# Tuning a minibinder against a Mucilaginibacter sulfurtransferase

The surface this binder covers, on a rhodanese-related sulfurtransferase from Mucilaginibacter, is mostly helical. Methionines and leucines form a greasy patch, bordered by asparagines, glutamines, loop serines, an arginine and a glutamate. The 89-residue minibinder lays its third and fourth helices across it.

Target sequence: MSLLTELLLSPGTVVVDVRSPEEFNSGHAEASINIPLNELNTRLEELKQMKNIILCCASGMRSQMASQLLKQYGIDCCDGGSWVTIKNYSMN

Starting binder, the first lead: MITLRGLFKKIFAAVDALGKGESAETLQNMINEIAYDMTHIPKKDFFKEVERLMKKMSPKLVQLYFEVMAALLDEYEKVQAELEAAQNQ

A model of the two together, with the target as the first chain:
């Protein structure tokens, strides 16, 4: 069982999808929330309240950038890569 | 041929433009050019430079930089999707 799978099963884990609202509304992982990449720097206090954050996007580029921003502000997070991968783990 | 240094010079020109209040159209045109140039830069090299530069930035500069980077990566995803579609024809 991978580290990502273990985190997804942990109580209080929040999956944050950093894609555009249009992309998110077209399909997303179950129970994920949408905080577009361009909004992360204005919602840092909200993100600080989350116990475990898994970031995802389409290709992994935006979630990698999001991870670097959150870590810059001392917010622990995990780069989960593609939302499709996260969705597939949740359906297992 | 764009280099990693040249790419980031353009990124910081866009950051400067944002800080000066340039129009959304001007900024988007700058972003579009940078996004296309990024297709010629290895992702590993790009993110290594991002990490290096962020360690050196003031909090105010990080905010402007991140706003440009968010718009840039959104546009980059569109460019990559268009290139992949063209290659599959």
């Amino acid at each position: 069982m991978s580290l990502l799978t273990e985190l997804l099963l942990s109580p209080g884990t929040v999956v944050v999808d950093v894609r555009s609202p249009e992309e998110f509304n077209s399909g997303h992982a179950e129970a994920s929330i949408n905080i577009p990449l361009n909004e992360l720097n204005t919602r840092l206090e909200e993100l600080k309240q989350m116990k475990n954050i898994i970031l995802c996007c389409a290709s992994g580029m935006r979630s990698q950038m999001a991870s670097q921003l959150l870590k810059q502000y001392g917010i622990d997070c995990c780069d989960g890569g593609s939302w499709v991968t996260i969705k597939n783990y949740s359906m297992n | 041929m764009i280099t990693l240094r040249g790419l980031f010079k353009k990124i910081f020109a866009a950051v400067d433009a944002l800080g000066k209040g340039e129009s959304a159209e001007t900024l988007q045109n700058m972003i579009n050019e940078i996004a296309y140039d990024m297709t010629h830069i290895p992702k590993k090299d790009f993110f290594k430079e991002v990490e290096r530069l962020m360690k050196k930035m003031s909090p105010k500069l990080v905010q402007l930089y991140f706003e440009v980077m968010a718009a840039l990566l959104d546009e980059y995803e569109k460019v990559q999707a268009e290139l992949e579609a063209a290659q599959n024809q």

Every structure here, and every gain, loss or tie in binding, is computed rather than measured.

## A70Y

Binder A70, on helix 4, rests against target L37 and N38. After A70Y, the binder is predicted to hold on far more loosely than the starting design does.

The tyrosine touches the same pair, while binder F66 loses target L40. The ring probably needs more room than this spot offers.

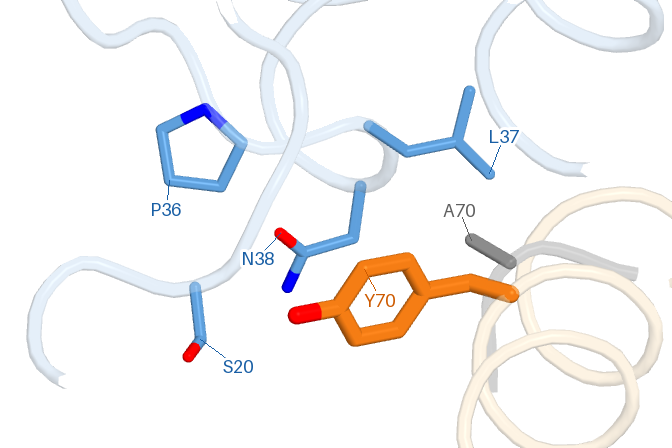
A70Y beside target S20, P36, L37 and N38, with the old side chain gray, the new one orange and target residues blue. The close-ups each come from a single predicted structure, whose polar contacts are dashed; a bond that most other predictions lack is treated as absent in the text.

## M54Q/Y76F

Binder M54, on helix 3, lies against target Q68, L69 and Q72, and binder Y76 touches target M61. Together, these edits decrease predicted affinity.

F76 still meets target M61. Q54 hydrogen-bonds to target Q72 but gives up the methionine's packing, a plausible cost, though neither edit is tested alone.

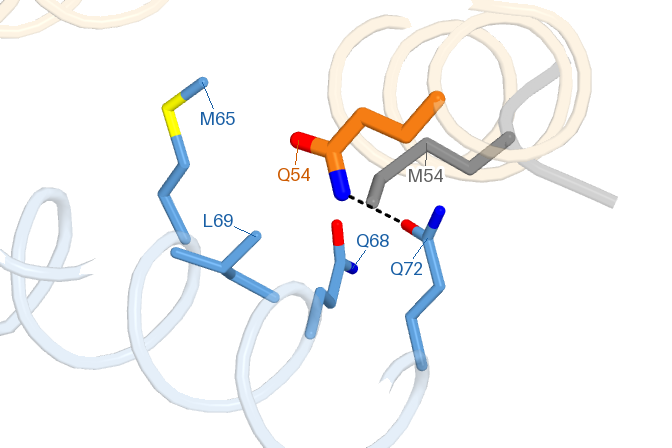
M54Q with target M65, Q68, L69 and Q72.

## A70E

This mutant puts an acid in place of the alanine facing target L37 and N38. It is expected to bind far less strongly than the current lead.

No reliable bound arrangement emerges. A larger, charged side chain may be hard to bury against a leucine.

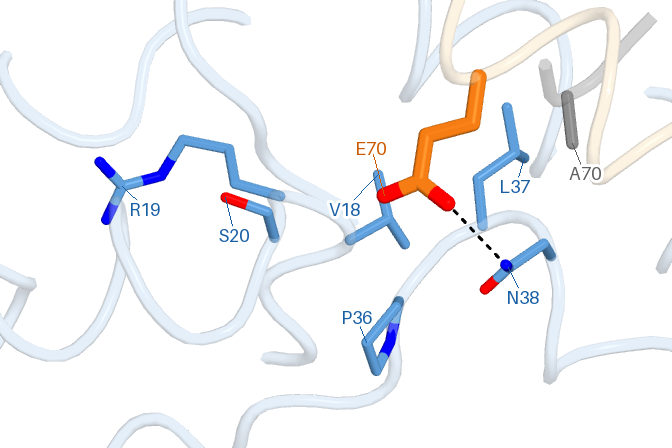
A70E near target S20, P36, L37 and N38.

## L73Q

Binder L73, on helix 4, nestles among target M61, R62 and M65. With glutamine there, computed affinity is far lower than the current lead's.

The binder's placement becomes uncertain, suggesting that the two target methionines need a nonpolar partner.

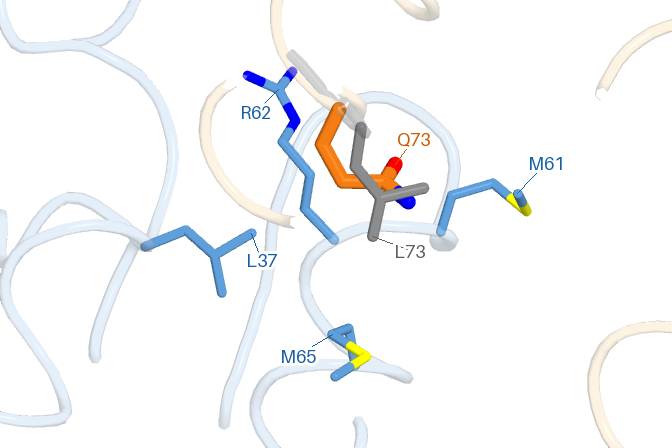
L73Q laid onto the earlier design's pose, with target L37, M61, R62 and M65.

## D74E

Binder D74, on helix 4, forms a salt bridge with target R62. When D74E is modeled, the complex is stabilized, and this mutant becomes the current lead.

E74 lies against target R62 instead of forming that bridge, despite sitting near the like charge of target E23. Binder E67 gains a hydrogen bond to target N38, and binder V62 reaches target N41. The extra carbon may let helix 4 settle more comfortably.

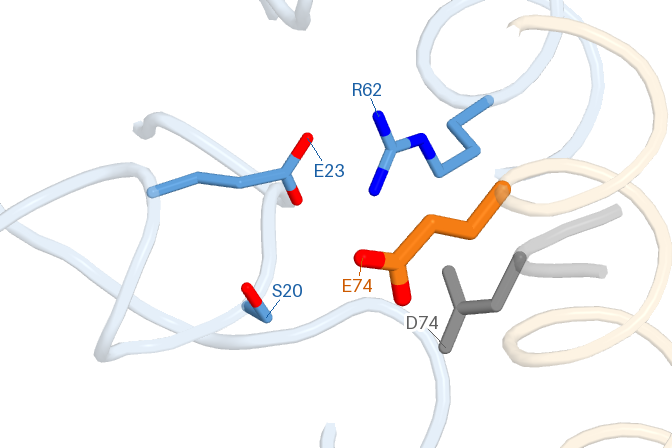
D74E with target S20, E23 and R62.

## F47V

Binder F47, on helix 3, spreads across target M61, Q64, M65 and Q68. In predicted binding, F47V underperforms the current lead.

Valine only grazes this surface, and binder L73 loses target M65. The short side chain seems unable to cover what the ring does.

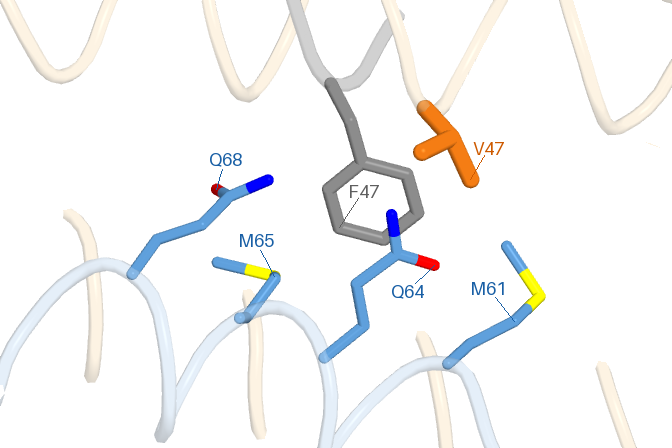
F47V facing target M61, Q64, M65 and Q68.

## Q63L/L73E

On helix 4, binder Q63 brushes target N41, while binder L73 sits among target M61, R62 and M65. After both edits, the modeled grip is far looser than the current lead's.

The mutant has no dependable docked position. A charge between the target's methionines is the likelier culprit, given L73Q, but Q63L may contribute.

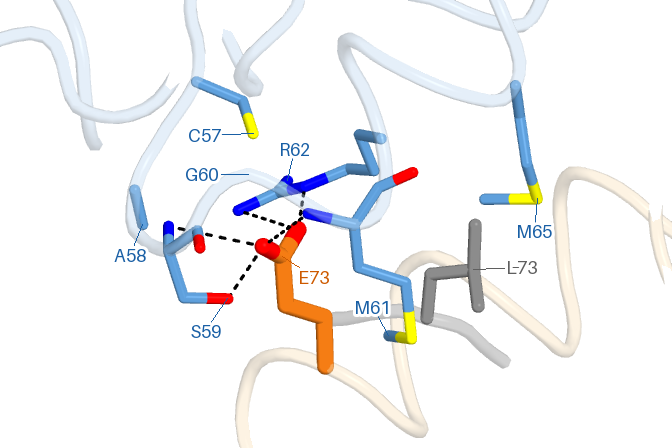
L73E with target S59, M61, R62 and M65.

## M54L

In the current lead, binder M54 touches target L69 and Q72, with a backbone hydrogen bond to the latter. The M54L edit increases predicted affinity and is carried forward.

Leucine loses that bond but keeps both neighbors and adds target Q68. A less flexible hydrophobic side chain may pack here at lower cost.

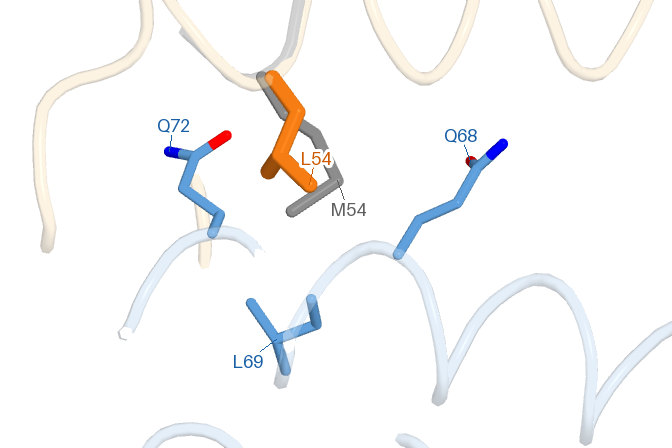
M54L against target Q68, L69 and Q72.

## M38E

Binder M38, on helix 2, makes only glancing contact with target M61. The M38E mutant is computed to bind far less strongly than the current lead.

No trustworthy complex emerges, which so faint a contact does not explain. The charge might disturb the binder's own packing.

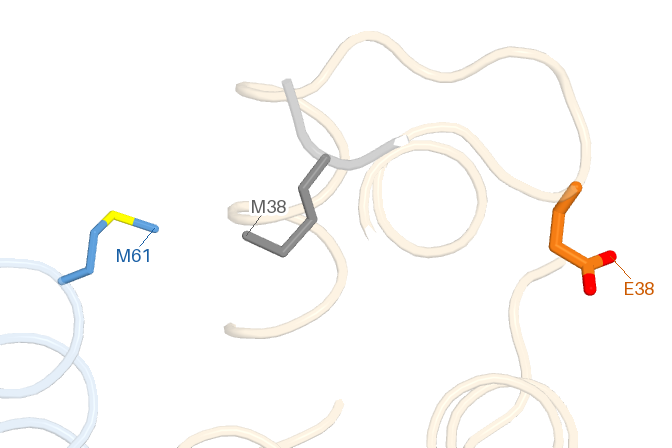
M38E laid onto the earlier design's pose, beside target M61.

## L73I

This edit moves the branch point of the binder leucine that meets target M61, R62 and M65. Predicted affinity comes out far lower than the current lead's.

Isoleucine keeps those neighbors, though binder E67 loses its hydrogen bond to target N38. The contacts hardly account for so large a drop, so exact shape may matter as well as greasiness.

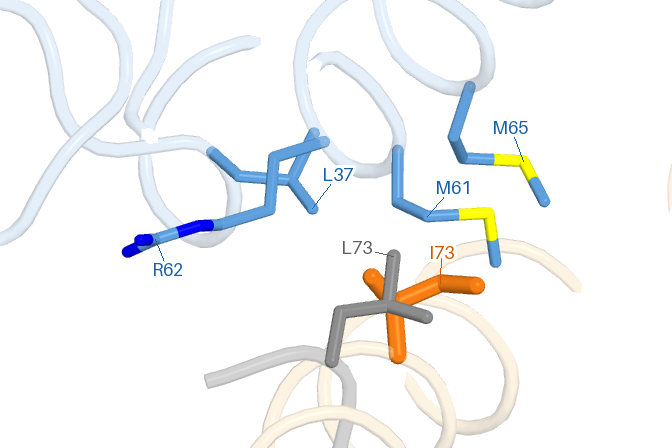
L73I among target L37, M61, R62 and M65.

## F66M/E77D

On helix 4, binder F66 covers target L37, M65 and L69. Binder E77 hydrogen-bonds to target S59 and pairs with target R62, close to target E23. Modeling both edits stabilizes the complex, and the pair joins the current lead.

M66 covers the same residues, and binder Y65 now meets target M65. D77 keeps both polar links while standing clear of target E23. Less repulsion or more pliable packing could explain the gain, and the two cannot be separated here.

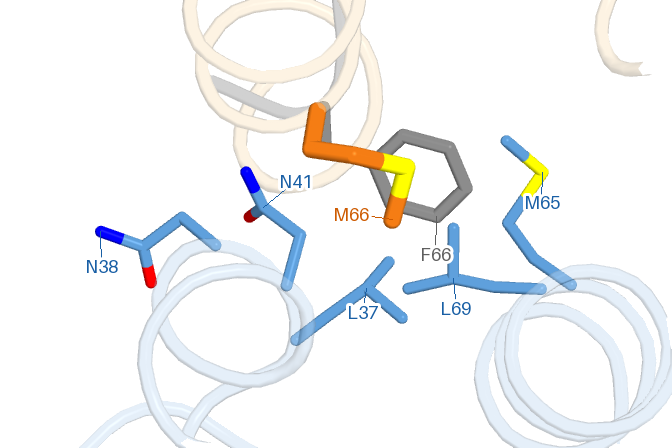
F66M with target L37, N38, N41, M65 and L69.

## M66D

Aspartate replaces the binder methionine lying on target L37, M65 and L69. Its predicted binding falls far short of the current lead's.

D66 merely skims the surface, and binder L54, V62 and Y65 each lose packing. A short, charged group presumably cannot fill a greasy site that accepts phenylalanine or methionine.

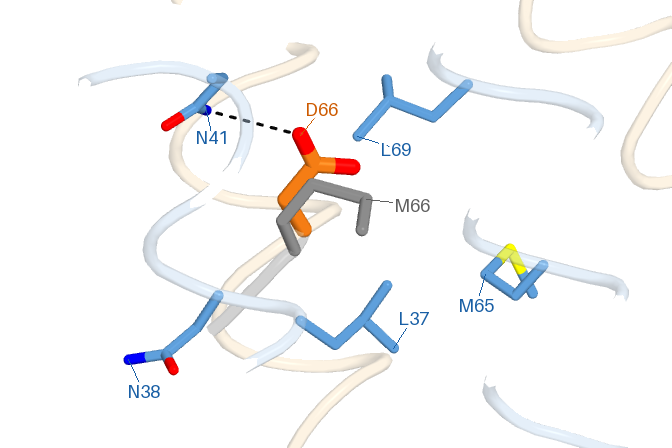
M66D with target L37, N38, N41, M65 and L69.

## Y65L/D77E

Binder Y65, on helix 4, leans on target M65, while binder D77 links to target S59 and R62. After Y65L/D77E, the binder is expected to hold on more loosely than the current lead.

L65 scarcely reaches the target methionine, and E77 again approaches target E23. Lost packing, renewed repulsion or both could be responsible.

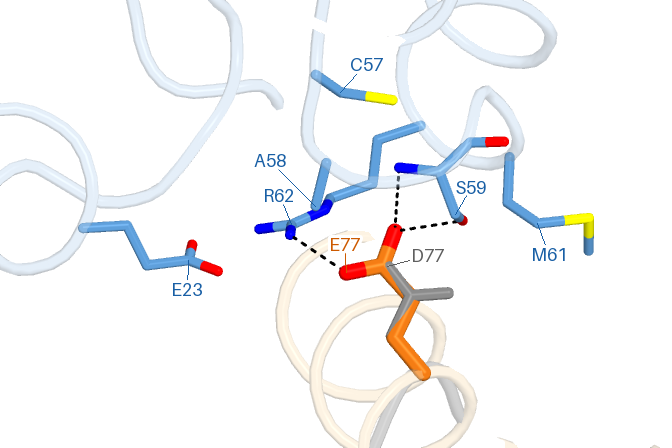
D77E near target E23, S59, M61 and R62.

## A70Y on the current lead

Binder A70 still rests on target L37 and N38, now with binder M66 and E74 a turn to either side. In this setting, A70Y sharply decreases computed affinity.

Tyrosine adds contacts with target S20 and P36, but binder E74 comes away from target E23 and R62. The ring may be propping the helix off the surface.

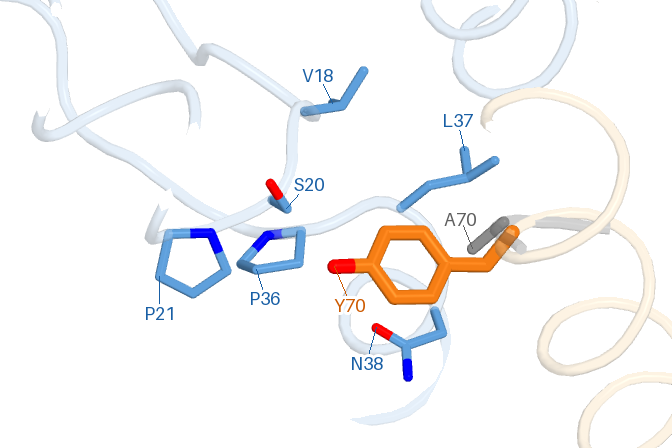
A70Y with target V18, S20, P21, P36, L37 and N38.

## M38Y/A70V

Binder M38 lightly brushes target M61, and binder A70 faces target L37 and N38. This double mutant is predicted to bind far less strongly than the current lead.

Y38 settles against target M61 and V70 keeps the alanine's partners, but binder E67 loses its hydrogen bond to target N38. Crowding at position 70 would fit the other mutants there, although M38Y could also hurt.

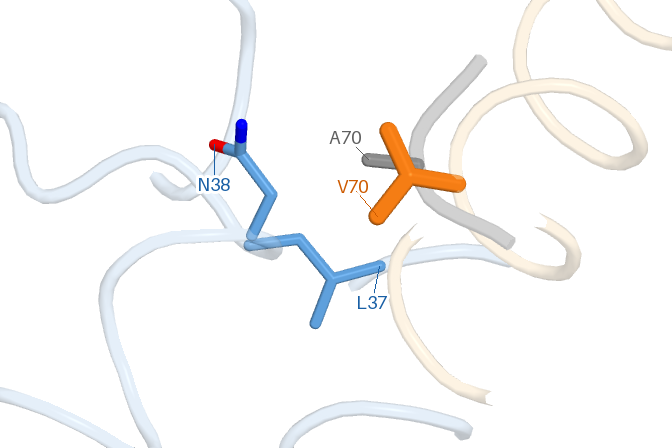
A70V against target L37 and N38.

## F47M/E74D

Binder F47 spans target M61, Q64, M65 and Q68, and binder E74 lies against target E23 and R62. With both edits, modeled affinity is lower than the current lead's.

M47 loses target Q68, while D74 gives up its packing yet stays near the charge of target E23. Either loss could matter, and both agree with earlier results at these positions.

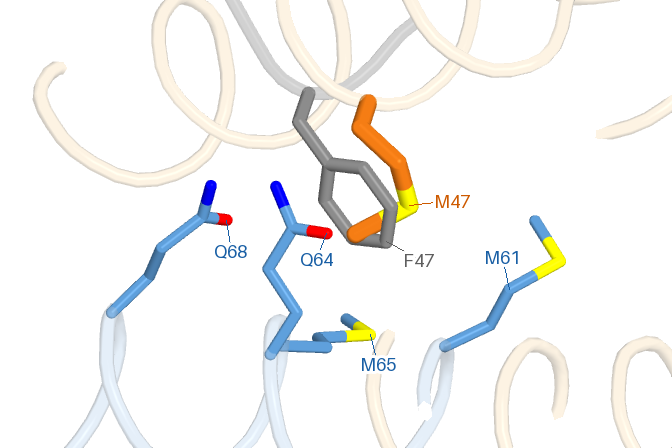
F47M facing target M61, Q64, M65 and Q68.

## M1S/V62L

Binder M1, in a loop, has no lasting target contact, and binder V62, on helix 4, touches target N41. The modeled complex is stabilized by M1S/V62L, which becomes the current lead.

L62 extends to target L69 and Y73 as well. Binder K55 gains target Q72, and binder M66 gains target N41. S1 still makes no steady contact, so fuller packing is a plausible explanation, but neither edit is isolated.

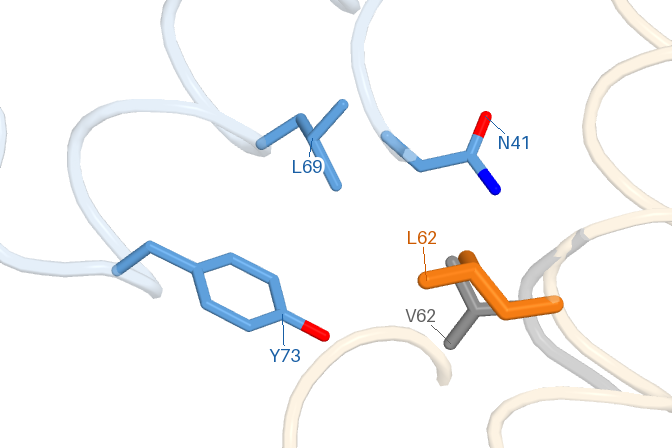
V62L with target N41, L69 and Y73.

## E67T

Binder E67, on helix 4, touches and hydrogen-bonds to target N38. Predicted binding for E67T roughly parallels that of the current lead, which stays in place.

Threonine hardly reaches the asparagine, suggesting that this hydrogen bond adds little by itself.

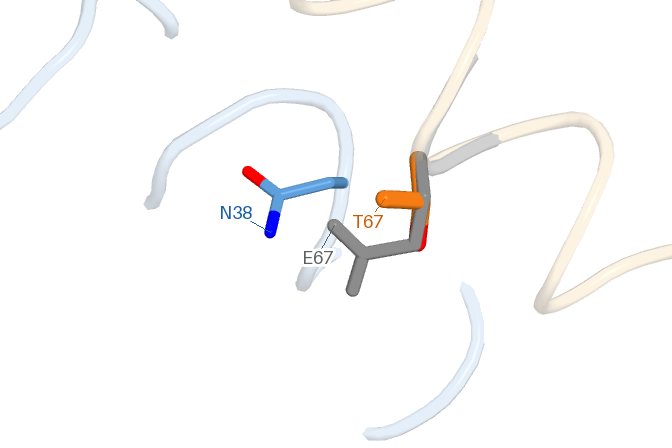
E67T beside target N38.

## The overall best and what the target favors

The best design carries M1S/M54L/V62L/F66M/D74E/E77D. It is predicted to bind far better than the start, with a confidently modeled interface.

Final sequence: SITLRGLFKKIFAAVDALGKGESAETLQNMINEIAYDMTHIPKKDFFKEVERLLKKMSPKLLQLYMEVMAALLEEYDKVQAELEAAQNQ

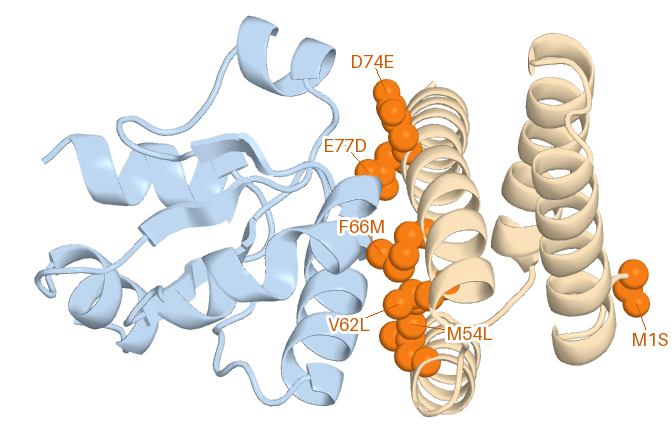
The final complex, with the target pale blue, the binder pale orange and side chains that differ from the start as orange spheres.

The predictions favor a closely fitted hydrophobic cover over target L37, M61, M65 and L69. On the binder, that means phenylalanine at 47, leucine at 54 and a sizable nonpolar side chain at 66. Position 73 prefers leucine even over isoleucine. Leucine at 62 and tyrosine at 65 also look useful, though their evidence comes from paired edits.

At the polar edge, the predictions favor acids of suitable length: glutamate at binder 74 to lie along target R62 and, less certainly, aspartate at binder 77 to engage target S59 and R62 while avoiding target E23. Binder position 67 tolerates threonine.

They disfavor burying polar or charged groups at binder 66 and 73, placing an acid at binder 38, and enlarging binder A70, where every replacement tried appears in a mutant with far weaker predicted binding.